# A nanobody against a Falkowbacteria carbonic anhydrase

The target is a carbonic anhydrase from Candidatus Falkowbacteria. The site combines loops near its N-terminus with neighbouring helices and strands.

Target sequence: MSHTCNSLLLTCIDFRFNEAIRDWAKEQGLIKDFDLVSLAGAQKNFLDEDTKSVALKQLEISSRLHGIKTVLLVAHQDCGAYGGSKAFASWDEEKAKYAEDLEKAESLIKERFSILAVRKLILTFDANMNVELKEILKP

Starting nanobody: EVKLVESGGGLVQPGGSLRLSCAASGSTSGLNIMGWYRQTPGKQRDLVADITKGGFALYGDSVKGRFTISRDNTKNTVYLQMNSLKPEDTAVYYCYGRVISEGDYWGQGTQVTVSS

Predicted complex (target, then binder):
């Protein structure tokens, strides 16, 4: 039996989103096929010198030991590491900041691990306060 | 064990289109990711596109907006629609499949040549 998985999913510690992440992974057929990394601020960990080496180390380990091909970077709405939604004038500004930091993290990852693909995702609240996970698209 | 068989490669002029198909057979129950890689001589295989069983598609940067991947789970078949083809798309295209607990499977490859 192979000891490999397709992806590393990197997400925040925020407890509100755990079920949505697992439900999405199940829908995609990724259960038992991704490593999970949960770090406060998720993508921000690649941009802070105090955490960068730890975040990159997880990618190195998963690449070497599990043969991952894809990194799933998952941001979320109302992230405490960014001061929450109230720290922004609008959802558009908040989302733009996450998109900017996700792109910076992607660039760093691709520079260090040129064979890894990177997917940029975001967890948001819909009109009924249910959580959705979807790809974050540039405006 | 899974067997992957590609079809649809060939010669096309720049700006043209091709559609690749890949059918999987054998033990396909855990075939959760299918896709396409391509390789030019002397280089590593590069991701062109892949797609999960749930329909979540990922594209390589050089093909975004020009290529579309799709998948028919009932036929265990993946398709790559390649539009606006360029000479730099010339490569051997390999079908890729991933089965949970078994790992990665590769087709034999199909040549795509974009030349005037």
């Amino acid at each position: 039996m192979s000891h490999t998985c397709n992806s590393l999913l990197l997400t925040c510690i925020d407890f509100r989103f755990n079920e949505a992440i697992r439900d999405w992974a199940k829908e995609q057929g990724l259960i038992k096929d991704f490593d999970l990394v949960s770090l406060a601020g998720a993508q921000k960990n690649f941009l802070d010198e105090d955490t960068k080496s730890v975040a990159l180390k997880q990618l190195e380990i998963s690449s070497r030991l599990h043969g991952i091909k894809t990194v799933l970077l998952v941001a979320h709405q109302d992230c405490g590491a960014y001061g929450g939604s109230k720290a922004f004038a609008s959802w558009d500004e908040e989302k733009a900041k996450y998109a900017e930091d996700l792109e910076k993290a992607e660039s760093l990852i691709k520079e260090r691990f040129s064979i890894l693909a990177v997917r940029k995702l975001i967890l948001t609240f819909d009109a009924n306060m249910n959580v959705e996970l979807k790809e974050i698209l540039k405006p | 064990e899974v067997k992957l068989v590609e079809s649809g490669g060939g010669l096309v002029q720049p700006g043209g289109s091709l559609r690749l198909s890949c059918a999987a057979s054998g033990s396909t129950s855990g075939l959760n990711i299918m896709g396409w890689y391509r390789q030019t001589p002397g280089k590593q295989r590069d991701l062109v596109a892949d797609i999960t069983k749930g329909g979540f598609a990922l594209y390589g940067d050089s093909v975004k907006g020009r290529f579309t991947i799709s998948r028919d789970n009932t036929k265990n078949t993946v398709y790559l629609q390649m539009n606006s083809l360029k000479p730099e798309d010339t490569a051997v295209y390999y079908c890729y499949g991933r089965v949970i607990s078994e790992g990665d499977y590769w087709g034999q490859g199909t040549q795509v040549t974009v030349s005037s």

Numbering is sequential along each chain rather than by an antibody scheme. Initially, the binder's CDR2 lies against target Trp24, Gln28 and Arg119, CDR1 meets target Asn6 and Gly29, and CDR3 reaches the target's N-terminus, Asp33 and Lys69.

All structures and binding outcomes here are computed predictions, not measurements. Every swap is made in the binder and judged against the reference, the best design so far.

## Thr52 to Ser, Leu58 to Tyr

Swapping Thr52 to Ser and Leu58 to Tyr ranks far worse than the start, which remains the reference. Thr52 hydrogen-bonds to target Gln28, and Leu58 rests against target Ala117 and Arg119. Tyrosine may be too bulky there, but the variant cannot be placed reliably and neither swap is isolated.

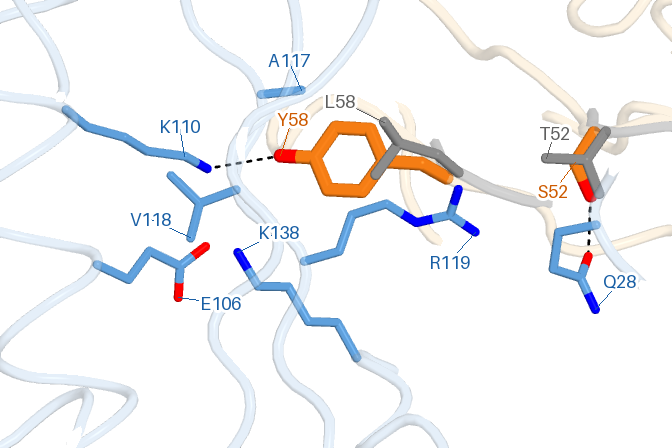
Thr52 to Ser and Leu58 to Tyr (old side chains gray, new orange), with target Gln28, Ala117 and Arg119 in blue. These views use one predicted model apiece and draw its polar contacts as dashes; the discussion ignores those that don't recur across predictions.

## Ile100 to Thr

With Ile100 to Thr, the nanobody is predicted to bind more tightly and becomes the reference. This CDR3 isoleucine touches target Asp33, while threonine also reaches target Lys32. A smaller, polar side chain probably suits this charged loop. Binder Phe56 meanwhile stops packing against target Gln28.

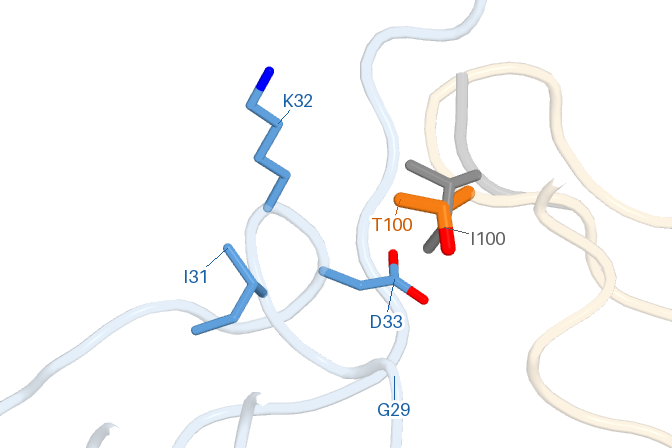
Ile100 to Thr beside target Lys32 and Asp33.

## Gly54 to Tyr, Arg98 to Tyr

Gly54 to Tyr with Arg98 to Tyr is predicted to bind far more weakly and is dropped. Gly54 only grazes the target, but Arg98 hydrogen-bonds to target Thr4 and forms a salt bridge with target Asp33. Losing that network is a plausible cause, though the variant has no dependable model.

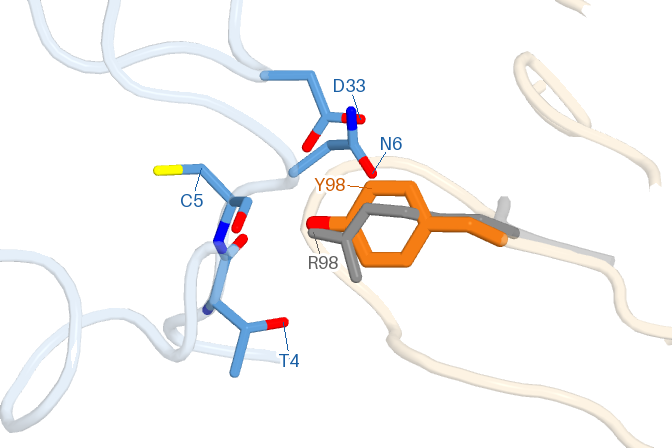
Arg98 to Tyr, overlaid on the reference pose, with target Thr4, Asn6 and Asp33.

## Lys53 to Arg, Gly55 to Asn

Changing Lys53 to Arg and Gly55 to Asn ranks better, and both swaps are kept. These CDR2 positions only skim the surface around target Gln28, before and after, so the contacts do not explain the gain.

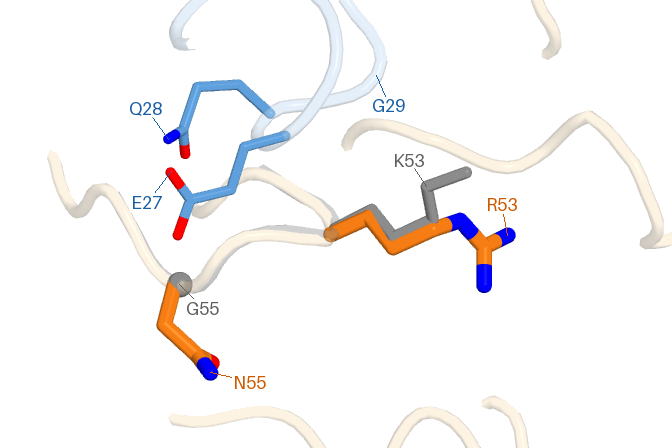
Lys53 to Arg and Gly55 to Asn near target Glu27, Gln28 and Gly29.

## Arg53 to Trp

Arg53 to Trp ranks worse, so arginine stays. Tryptophan gains a hydrogen bond between its backbone and that of target Gln28, yet removes a positive charge near target Glu27. A large hydrophobic ring may be poorly suited to this polar rim.

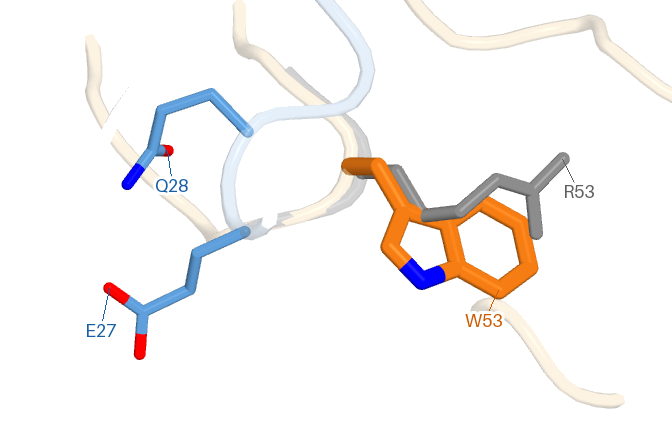
Arg53 to Trp beside target Glu27 and Gln28.

## Ile33 to Thr, Gly54 to Ser

The design with Ile33 to Thr and Gly54 to Ser is predicted to bind far worse and is discarded. Ile33 in CDR1 sits against target Asn6, and Gly54 may permit a tight CDR2 turn. Packing or loop shape could suffer, but no reliable pose emerges to distinguish them.

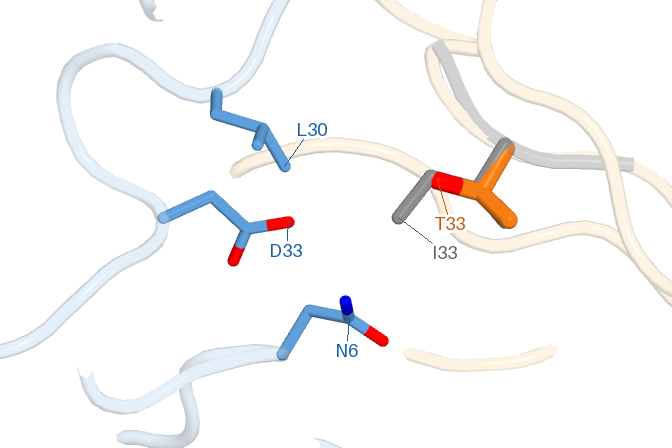
Ile33 to Thr, overlaid on the reference pose, with target Asn6, Leu30 and Asp33.

## Asp104 to Asn

Asp104 to Asn ranks about the same, leaving the reference unchanged. The neutral amide gives up a CDR3 salt bridge with target Lys69, while binder Thr100 picks up contact with target Asp33. The bridge appears dispensable.

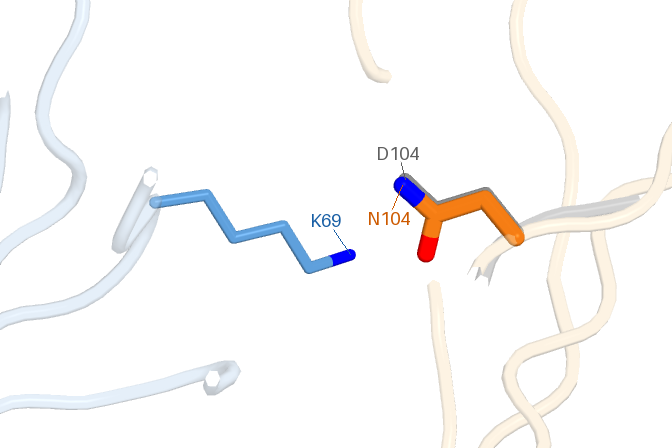
Asp104 to Asn near target Lys69.

## Phe56 to Leu, Tyr96 to Ser

Together, Phe56 to Leu and Tyr96 to Ser rank worse, and neither is kept. Leucine retains target Trp24 and Arg119 but trades target Leu121 and Glu135 for Gln28. Serine loses tyrosine's contact with target Lys69, whose positive charge now lies near binder Arg98. Reduced packing or repulsion could be responsible.

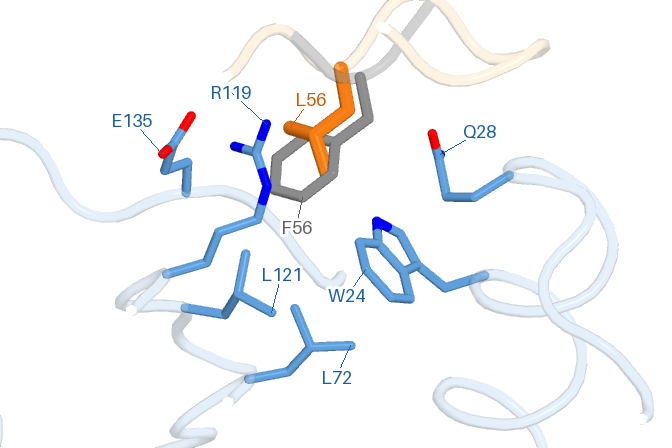
Phe56 to Leu among target Trp24, Arg119 and Leu121.

## Leu58 to Val

Leu58 to Val is predicted to bind better, giving a new reference. Valine keeps target Arg119 and releases target Ala117. Elsewhere, binder Phe56 gains target Gln28 and Leu72, and binder Tyr37 meets target Lys69. The shorter side chain may let CDR2 settle closer.

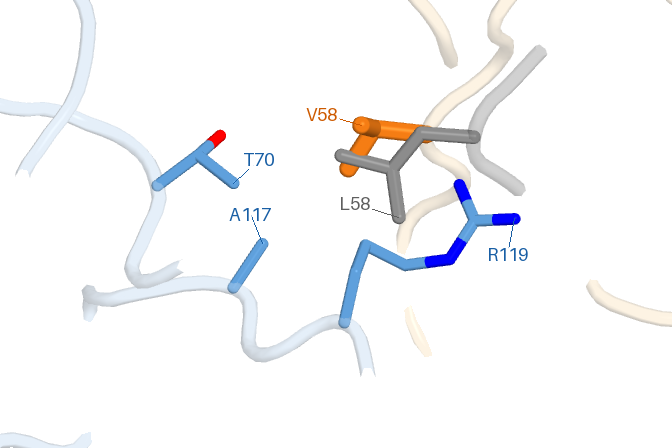
Leu58 to Val beside target Thr70, Ala117 and Arg119.

## Ile33 to Ser

Swapping Ile33 to Ser ranks far worse, and isoleucine stays. The variant's placement is uncertain, but serine lacks the hydrocarbon bulk that rests on target Asn6. This suggests that the earlier threonine swap could also have been costly by itself.

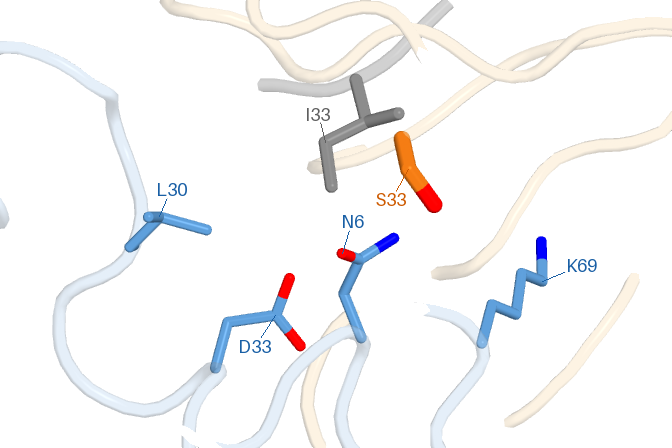
Ile33 to Ser near target Asn6, Leu30 and Asp33.

## Ala57 to Glu, Tyr96 to Arg

Ala57 to Glu plus Tyr96 to Arg is predicted to bind more tightly, and both carry forward. Position 57 keeps its backbone hydrogen bond to target Arg119. Where Tyr96 only brushes target Lys69, arginine hydrogen-bonds to target Asn6. Binder Val58 gains target Thr70 and binder Arg98 gains target Asn6, while binder Tyr37 and Asp104 lose target Lys69. The new hydrogen bond may help, but neither swap is tested alone.

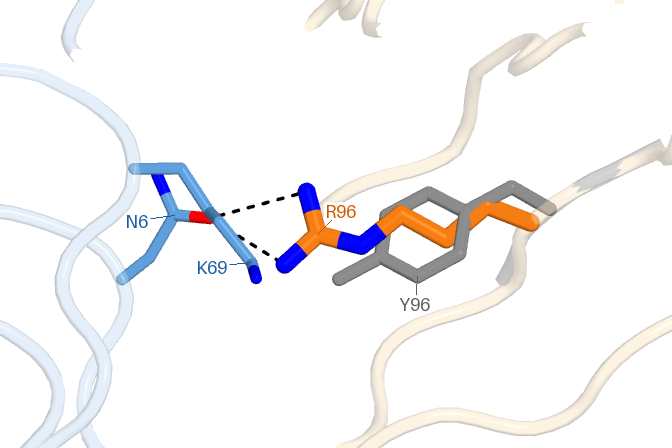
Tyr96 to Arg with target Asn6 and Lys69.

## Phe56 to Tyr

With Phe56 to Tyr, the design is predicted to bind more weakly and is set aside. Tyrosine keeps most of the ring's contacts and hydrogen-bonds to target Glu135, but loses target Leu72. The polar bond apparently does not repay the altered fit in this largely hydrophobic patch.

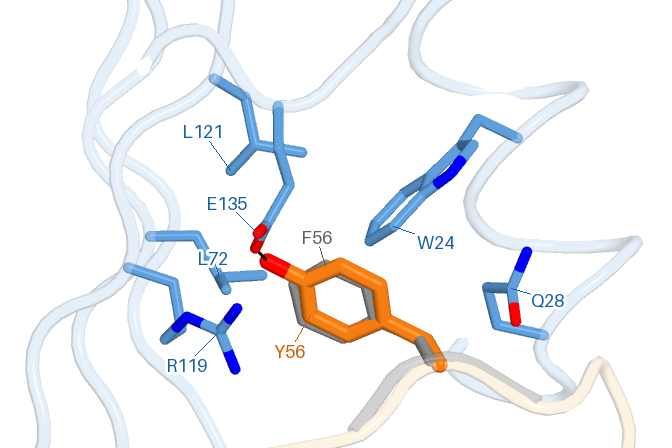
Phe56 to Tyr among target Trp24, Leu72 and Glu135.

## Arg98 to Glu, Thr100 to Ile

Combining Arg98 to Glu with Thr100 to Ile ranks far worse, so the reference holds. No trustworthy pose results, but glutamate would probably repel target Asp33, arginine's salt-bridge partner. Isoleucine also undoes the earlier favourable swap beside target Lys32, so both may contribute.

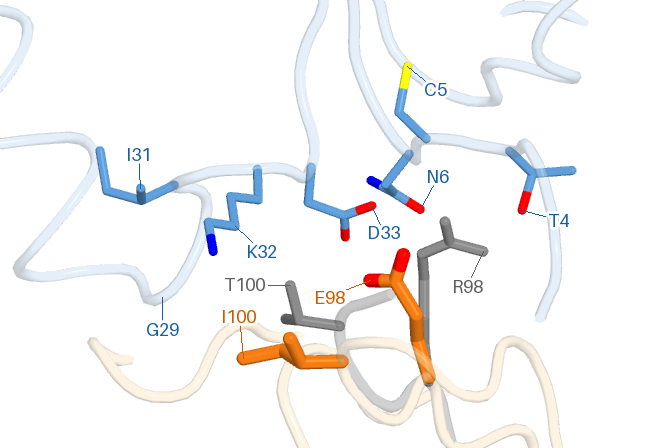
Arg98 to Glu and Thr100 to Ile, overlaid on the reference pose, with target Thr4, Lys32 and Asp33.

## Arg53 to Leu, Arg96 to Gln

Arg53 to Leu with Arg96 to Gln is predicted to bind worse and is dropped. Leucine, like tryptophan, gains a backbone hydrogen bond to target Gln28, while glutamine loses the bond to target Asn6. Target Lys69 pairs with binder Asp104 again but also nears the like charge of binder Arg98, and binder Val58 leaves target Thr70. Either swap could carry the cost.

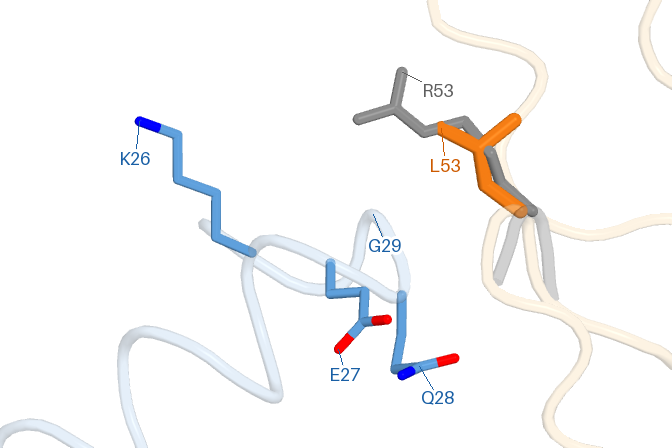
Arg53 to Leu near target Glu27 and Gln28.

## Phe56 to Leu

Alone, Phe56 to Leu ranks about level with the reference, which keeps phenylalanine. Leucine holds target Trp24 and Arg119, loses target Leu72 and Leu121, touches target Glu135 and makes a backbone hydrogen bond to target Gln28. In the framework, binder Lys64 gains a salt bridge with target Glu106, although binder Asp61 also nears that acid. The result hints that Tyr96 to Ser caused the earlier paired loss, albeit on a different reference.

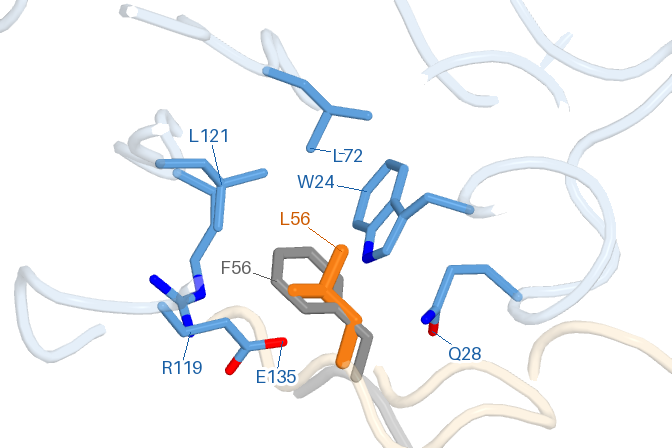
Phe56 to Leu with target Trp24, Leu72 and Arg119.

## Phe56 to Tyr, Glu102 to Leu

Pairing Phe56 to Tyr with Glu102 to Leu ranks worse, and neither is adopted. Tyrosine again exchanges target Leu72 for a hydrogen bond to target Glu135. Position 102 hardly reaches target Ser2 in either form, so tyrosine, already unfavourable alone, is the likelier cause.

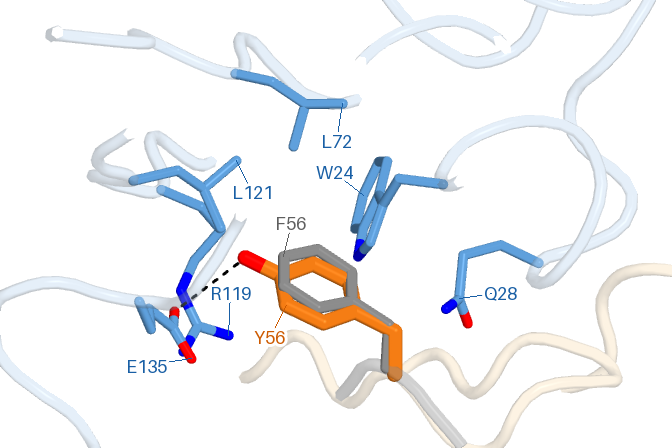
Phe56 to Tyr beside target Leu72, Leu121 and Glu135.

## Thr52 to Ser, Gly103 to Asn

The design carrying Thr52 to Ser and Gly103 to Asn is predicted to bind more weakly and is not kept. Serine preserves the hydrogen bond and packing with target Gln28, and asparagine loses only glycine's faint contact with target Ser2 and Thr4. These small differences leave the loss unexplained.

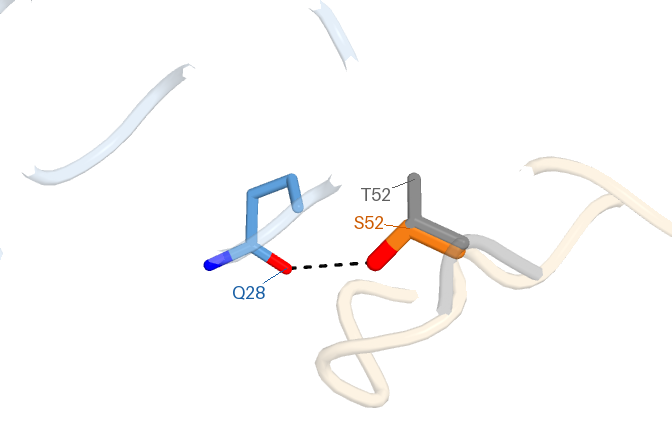
Thr52 to Ser beside target Gln28.

## The resulting nanobody

The best design carries Lys53 to Arg, Gly55 to Asn, Ala57 to Glu, Leu58 to Val, Tyr96 to Arg and Ile100 to Thr. It ranks far better than the start, and its interface is predicted with confidence.

Final sequence: EVKLVESGGGLVQPGGSLRLSCAASGSTSGLNIMGWYRQTPGKQRDLVADITRGNFEVYGDSVKGRFTISRDNTKNTVYLQMNSLKPEDTAVYYCRGRVTSEGDYWGQGTQVTVSS

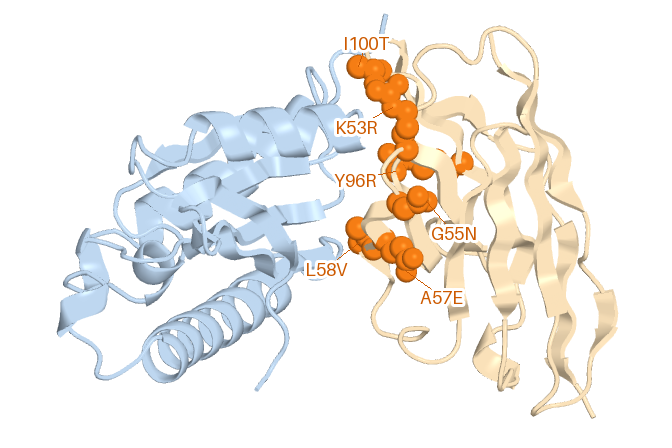
The whole final complex, target pale blue and binder pale orange, with side chains that differ from the start as orange spheres.

## What this target wants from a binder

The predictions favour a binder that holds two patches. At the polar patch, they favour bulky Ile33 and hydrogen-bonding Arg96 against target Asn6, positive Arg98 between target Thr4 and Asp33, and small, polar Thr100 beside target Lys32. At the more hydrophobic patch around target Trp24, binder position 56 prefers a nonpolar side chain, with phenylalanine and leucine about equal. Nearby, compact Val58 fits against target Thr70 and Arg119. Binder Thr52 hydrogen-bonds to target Gln28, and binder Asp61 pairs with target Lys110.

The predictions argue against a small polar residue at binder position 33, tryptophan at 53 and tyrosine at 56. Replacing Arg98 or enlarging position 58 also looks risky, though that evidence comes from paired swaps. An added hydrogen bond does not by itself mean better predicted binding.